The target is a hemerythrin-like domain-containing protein from Pseudomonadota.

Target sequence: MSETIYDALRESHETQRSLCRRLLRTSARGDDRQRLFTELRIELAAHAAAEERYLYVPMLMHDGGLDASRHALHEHHEIDELVEKLQEGKPSDRGWMNTARALSHQVHHHLREEEKKFFQVSGKLLTDAQKTKLAGQYRRDIKRMRKKLAVA

Starting minibinder: MKVKLSEYDKKASLEENKDFIERLAAGYSPETGKKVLKRFNSLAKGAKESEAIELYHSALRVIRHFVEDQ

Predicted starting complex, target first:
């Protein structure tokens, strides 16, 4: 009964942290680096889209949610740019892992801000009923987005 | 005349970016897009130009969801 949007979001956050850590431990000579980057890319994009739809759009309807929402959206854009840079290069390139480390750093910074600050702001703005309903909507959407992005 | 998301120019001026996003919102999601854009316009009023550019990039991220789902 009581799963909130924040519980659902944290599940993806833990997946993202795990994928970042595992990616940074890969070597250039194995196939694991490309596979793990693909998994991370899909999770980041699917999570960001569903989170934007089912957390940040609701928050944007409140004056008290504007500042946190704009900050989070900017950080989603910064993460996207690092992902695009990694997609344009090859995992065997010398600078590729430096960009991957920058991506991991930015992801961890962003997730900490959400969990420590933005979710608390959101918790004051949304009703308990909204938090439960948004959890279900987020879960359906991130599942849909993971499938969509895996085929692309 | 409607504008398309693919026509967005990341390097355009602040006024061009604002105009593009307003036309995109009007064409694809008039009510929700207008509400979101009004929120970003409010934030941008007191911001430096570089901050305003960033704000309109963020507005695009939100509004694109309404366009992409059409």

All structures and binding outcomes here are a model's predictions, not measurements.

## Step 1: V62L

Binder V62, on helix 3, rests against target L60 and L73. With leucine there, predicted binding is reduced relative to the start. The model finds no reliable pose, so it is only an inference that the larger side chain crowds this hydrophobic patch. Valine stays.

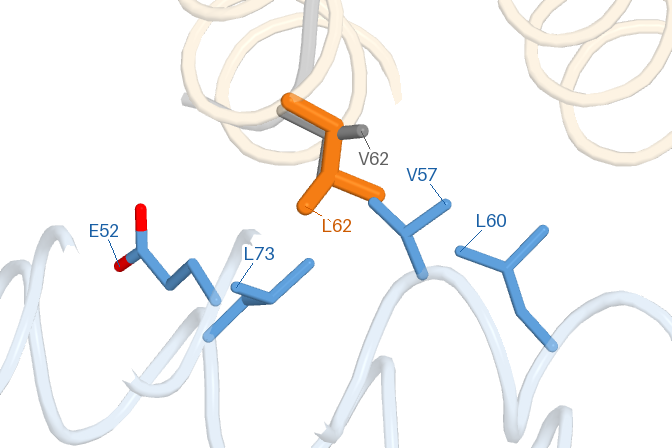
V62L with target E52, V57, L60 and L73, showing the old side chain in gray, the new in orange and target residues in blue. In every panel, a dashed line is a polar contact in that particular model; the text counts only contacts that most of the models share.

## Step 2: R39W/R61Y

Binder R39, on helix 2, forms a salt bridge with target D63, hydrogen-bonds to the L60 and M61 backbone, and touches M61 and L66. Binder R61, on helix 3, bridges target E52 and D80 and lies against H76. The pair ranks worse and is dropped. No dependable complex emerges, plausibly because neutral aromatics cannot replace the salt bridges.

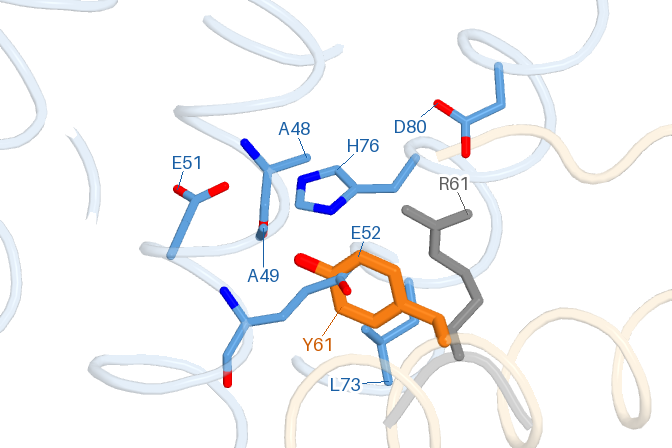
R61Y laid onto the earlier pose, with target E52, H76 and D80.

## Step 3: K35Q

Binder K35, on helix 2, touches target M61. Predicted binding is improved, and K35Q is carried forward. Glutamine keeps that contact, while binder R39 loses its bond to the target M61 backbone. A neutral side chain may suit the nonpolar methionine better, but the contacts do not explain the gain.

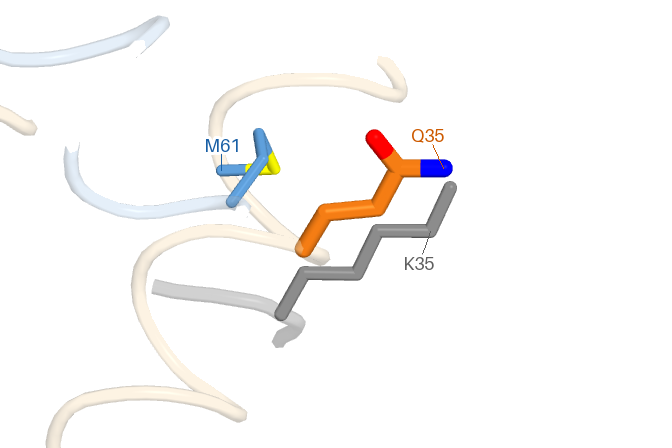
K35Q with target M61.

## Step 4: R61M

Binder R61 pairs with target E52 and D80 and now touches both H76 and H77. By the model, the variant is less likely to bind, so arginine remains. Methionine retains only target H77, the pose shifts, and binder Q35, R39 and E54 each lose a contact. The two salt bridges probably anchor the helix.

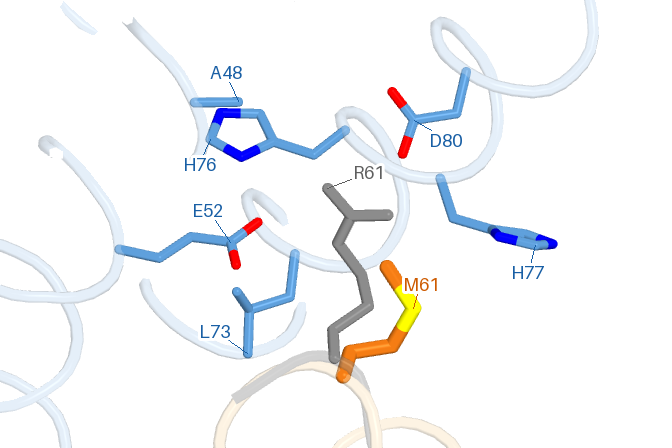
R61M with target E52, H76, H77 and D80.

## Step 5: S58Q/H65R

On helix 3, binder S58 touches target L73, while binder H65 lies against target A49 and R53 and hydrogen-bonds to E52. The combination ranks better and becomes the best design so far. Binder Q58 hydrogen-bonds to the backbone and side chain of target R70. Binder R65 forms a salt bridge with target E52 and a backbone hydrogen bond to R53. Either set of polar contacts could account for the gain.

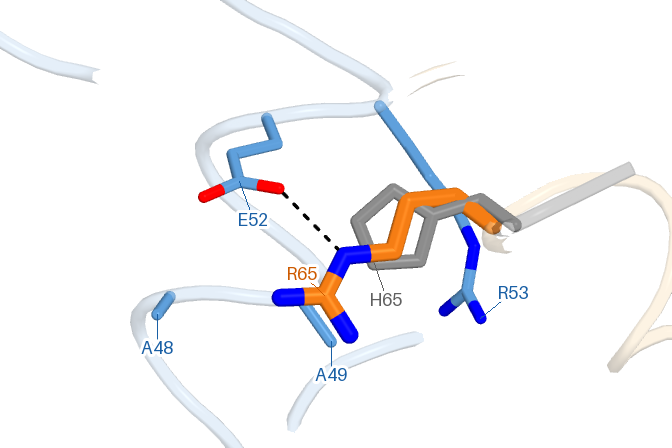
H65R with target A48, A49, E52 and R53.

## Step 6: F40L

Binder F40, on helix 2, sits against target L60. Leucine reduces predicted binding and is set aside. It only grazes target L60 and R70. Binder V36 picks up target L60, but binder V62 loses target L73. The larger ring likely fills this space better.

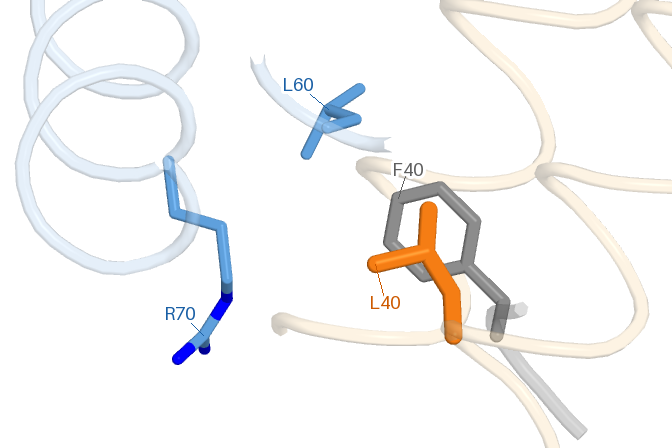
F40L with target L60 and R70.

## Step 7: Q58K

Binder Q58 holds target R70 through hydrogen bonds and packing. Lysine ranks far worse, so glutamine stays. The model cannot place the variant with confidence. Lysine's side chain cannot accept a hydrogen bond, and its charge probably repels the target arginine.

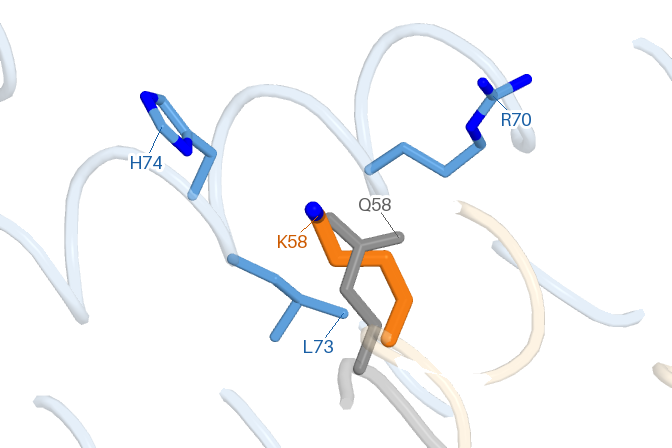
Q58K with target R70, L73 and H74.

## Step 8: R65E/F66S/D69F

Binder R65 pairs with target E52, and its helix neighbor F66 covers target R53 and V57. Binder D69, in the following loop, bridges target R53 and R144, close to the like-charged D141. Predicted binding is sharply reduced, and all three substitutions are discarded. There is no reliable pose. A reversed charge, lost packing and lost salt bridges could each contribute.

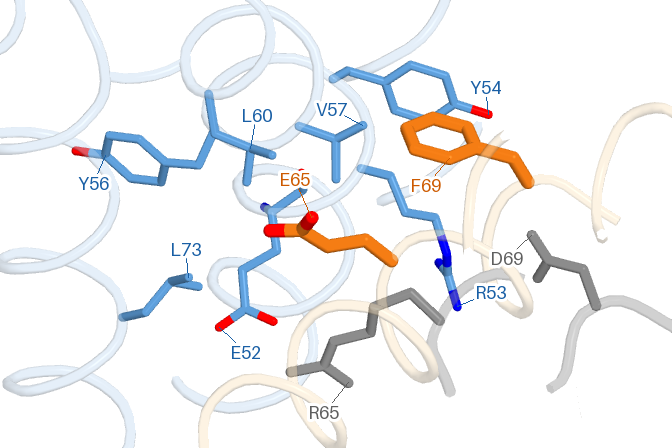
D69F and R65E laid onto the earlier pose, with target E52, R53 and V57.

## Step 9: E68P

Binder E68, in the C-terminal loop, only brushes target K148. The model rates the proline variant more likely to bind, and it is kept. P68 has no lasting target contact, and two salt bridges disappear: binder E51 to target R70, and binder D69 to target R53. Proline may stiffen the tail, though the contacts leave the gain unexplained.

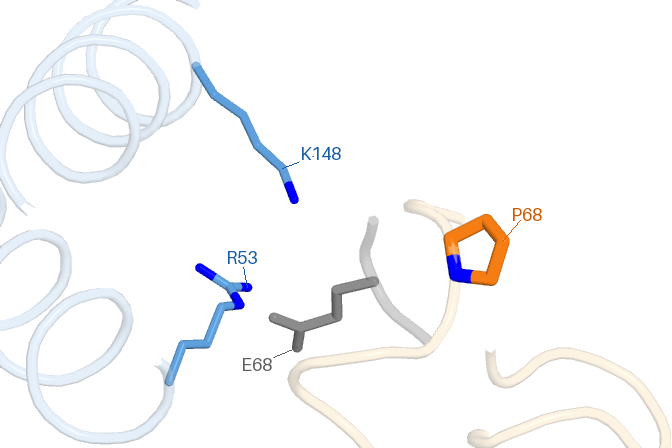
E68P with target R53 and K148.

## Step 10: R39E/E54K/V62Q

Binder R39 engages target D63 and the L60 backbone. On helix 3, binder E54 skims target R70 and H74, and binder V62 meets target L60 and L73. This set ranks far worse and is dropped. The binder adopts a different pose, with none of the new residues in stable contact. Repulsion from target D63 and a polar group among leucines are both plausible causes.

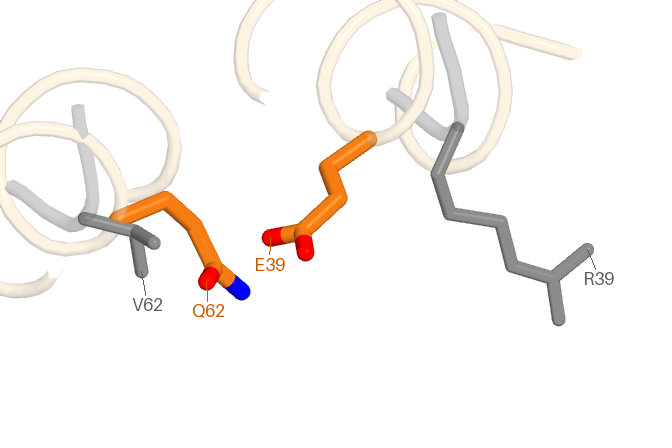
R39E and V62Q, with the old binder laid onto the new pose.

## Step 11: R39H

Binder R39, the partner of target D63 and the L60 backbone, is replaced alone. Predicted binding is essentially unchanged, and arginine is retained. Histidine keeps the backbone bond and lies against target L60, D63 and L66. That packing may offset the missing salt bridge.

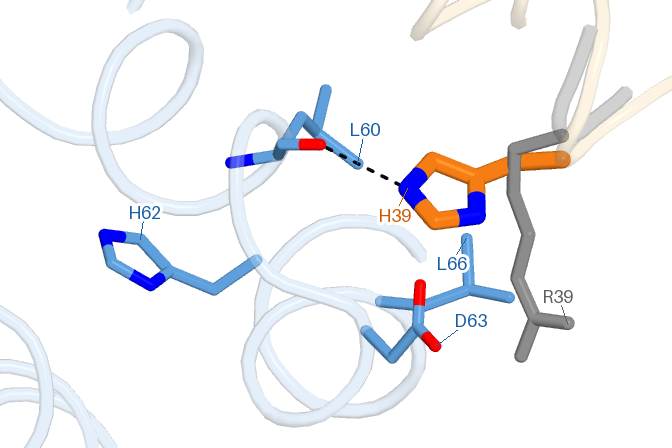
R39H with target L60, H62, D63 and L66, the old binder laid onto the new pose.

## Step 12: A25I

Binder A25, on helix 1, has no persistent target contact. The variant ranks about the same and is not adopted. Isoleucine makes no lasting contact either, which probably explains the indifference.

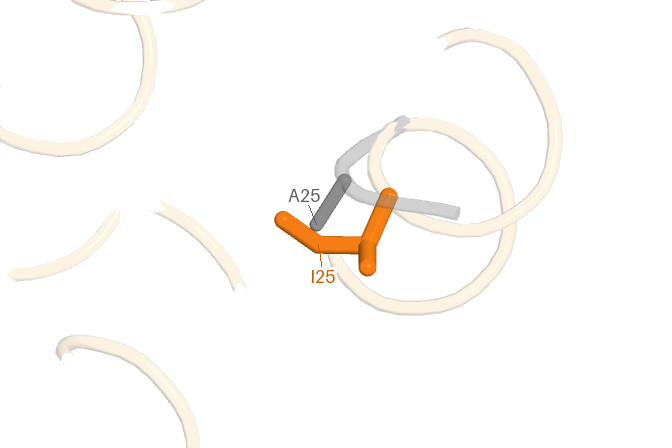
A25I, with no target residue near enough to draw.

## Step 13: R65F

Binder R65 lies along target A49, E52 and R53, with a salt bridge to E52 and a backbone hydrogen bond to R53. Phenylalanine makes the design far less likely to bind, by the model, so arginine stays. The ring touches the same three residues but loses both polar bonds. Binder R64 takes up target E52, apparently without compensating, which suggests that position 65 needs more than packing.

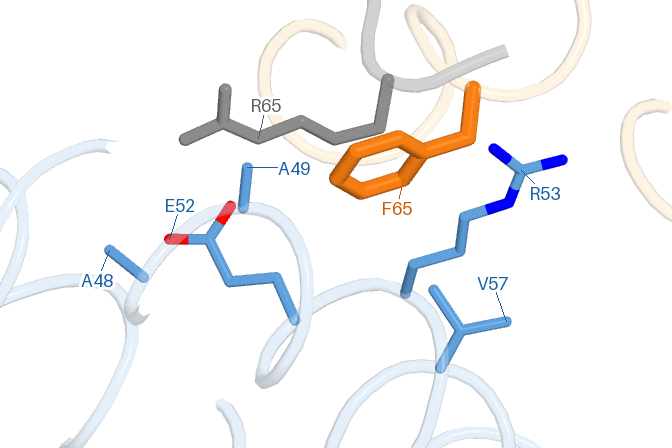
R65F with target A49, E52, R53 and V57.

## Step 14: V36M/E54Q/R61Q

Binder V36, on helix 2, grazes target M61, and binder E54 lightly touches target R70 and H74. Binder R61 bridges target E52 and D80. Predicted binding is greatly reduced, and none of the substitutions is kept. The model settles on no pose. Losing the R61 charge is a likely contributor, given step 4, but it is not isolated here.

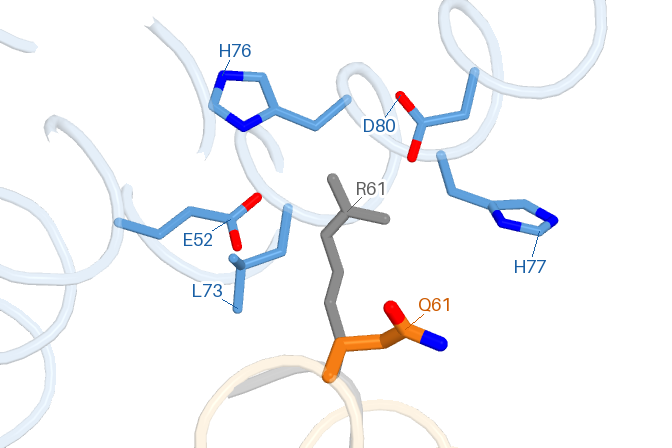
R61Q laid onto the earlier pose, with target E52, H76 and D80.

## Step 15: R39D

Binder R39 still links to target D63 and the L60 backbone. Aspartate ranks far worse and is rejected. No trustworthy pose results. Since histidine is tolerated, losing the positive charge seems insufficient as an explanation. More likely, aspartate repels target D63 and cannot donate the hydrogen bond to the backbone.

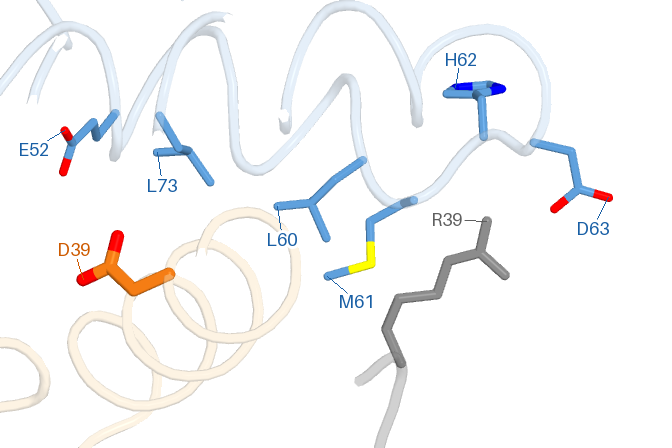
R39D laid onto the earlier pose, with target L60, M61 and D63.

## Step 16: A25I/I53K/L60F

Binder A25, on helix 1, and binder I53 and L60, on helix 3, all lack stable target contacts. Predicted binding is improved, and all three substitutions are kept. The new residues also stay off the interface, but binder K10 gains a hydrogen bond to target H77, and binder V62 reaches target V57. The binder's helices may settle differently. A25I alone changed little, so the gain presumably involves I53K, L60F or a combination.

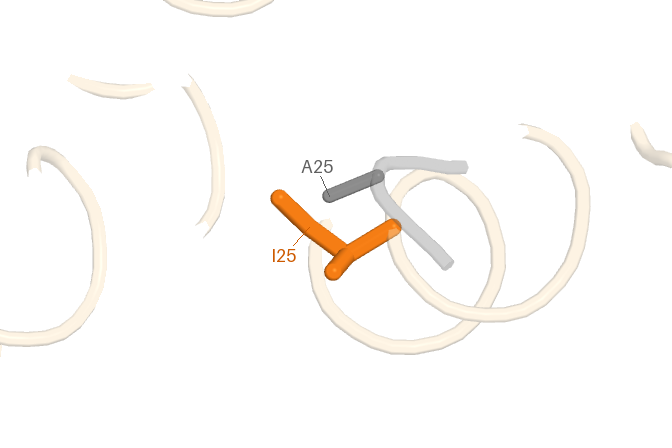
A25I, with no target residue within drawing distance.

## What the target wants

The overall best design carries A25I/K35Q/I53K/S58Q/L60F/H65R/E68P. It ranks far better than the start, and its interface is predicted with confidence.

Final sequence: MKVKLSEYDKKASLEENKDFIERLIAGYSPETGKQVLKRFNSLAKGAKESEAKELYHQAFRVIRRFVPDQ

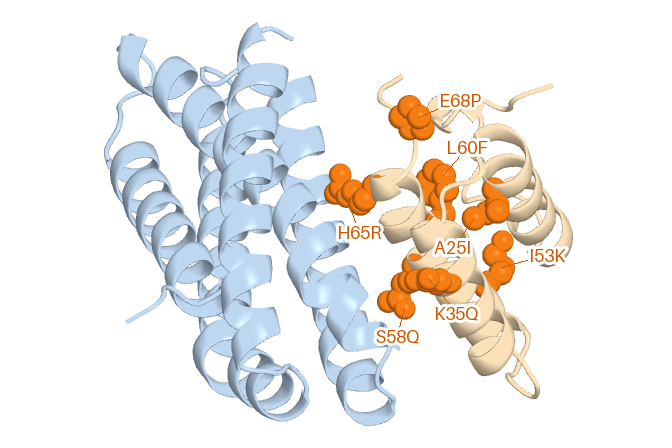
The final complex, with the target pale blue, the binder pale orange and side chains that differ from the start as orange spheres.

The predictions favor a hydrophobic center ringed by matched polar contacts. Binder V36, F40, L43, V62 and F66 cover the patch formed by target V57, L60, M61, L66 and L73. Fit appears to matter here, as phenylalanine at binder position 40 and valine at 62 both outrank leucine.

Around that center, the model prefers arginine at binder positions 61 and 65, both facing target E52, with the former also reaching D80. Binder position 58 suits a neutral hydrogen-bonding glutamine beside target R70. Binder position 39 suits a donor to the target L60 backbone, either arginine or histidine. Binder D69 pairs with target R144 and K148, though it is never tested alone. Substitutions at or beyond the rim can also improve predicted binding, for less clear reasons.

On the binder, the predictions argue against an acid at 39, lysine at 58, an uncharged side chain at 61 and a purely hydrophobic ring at 65.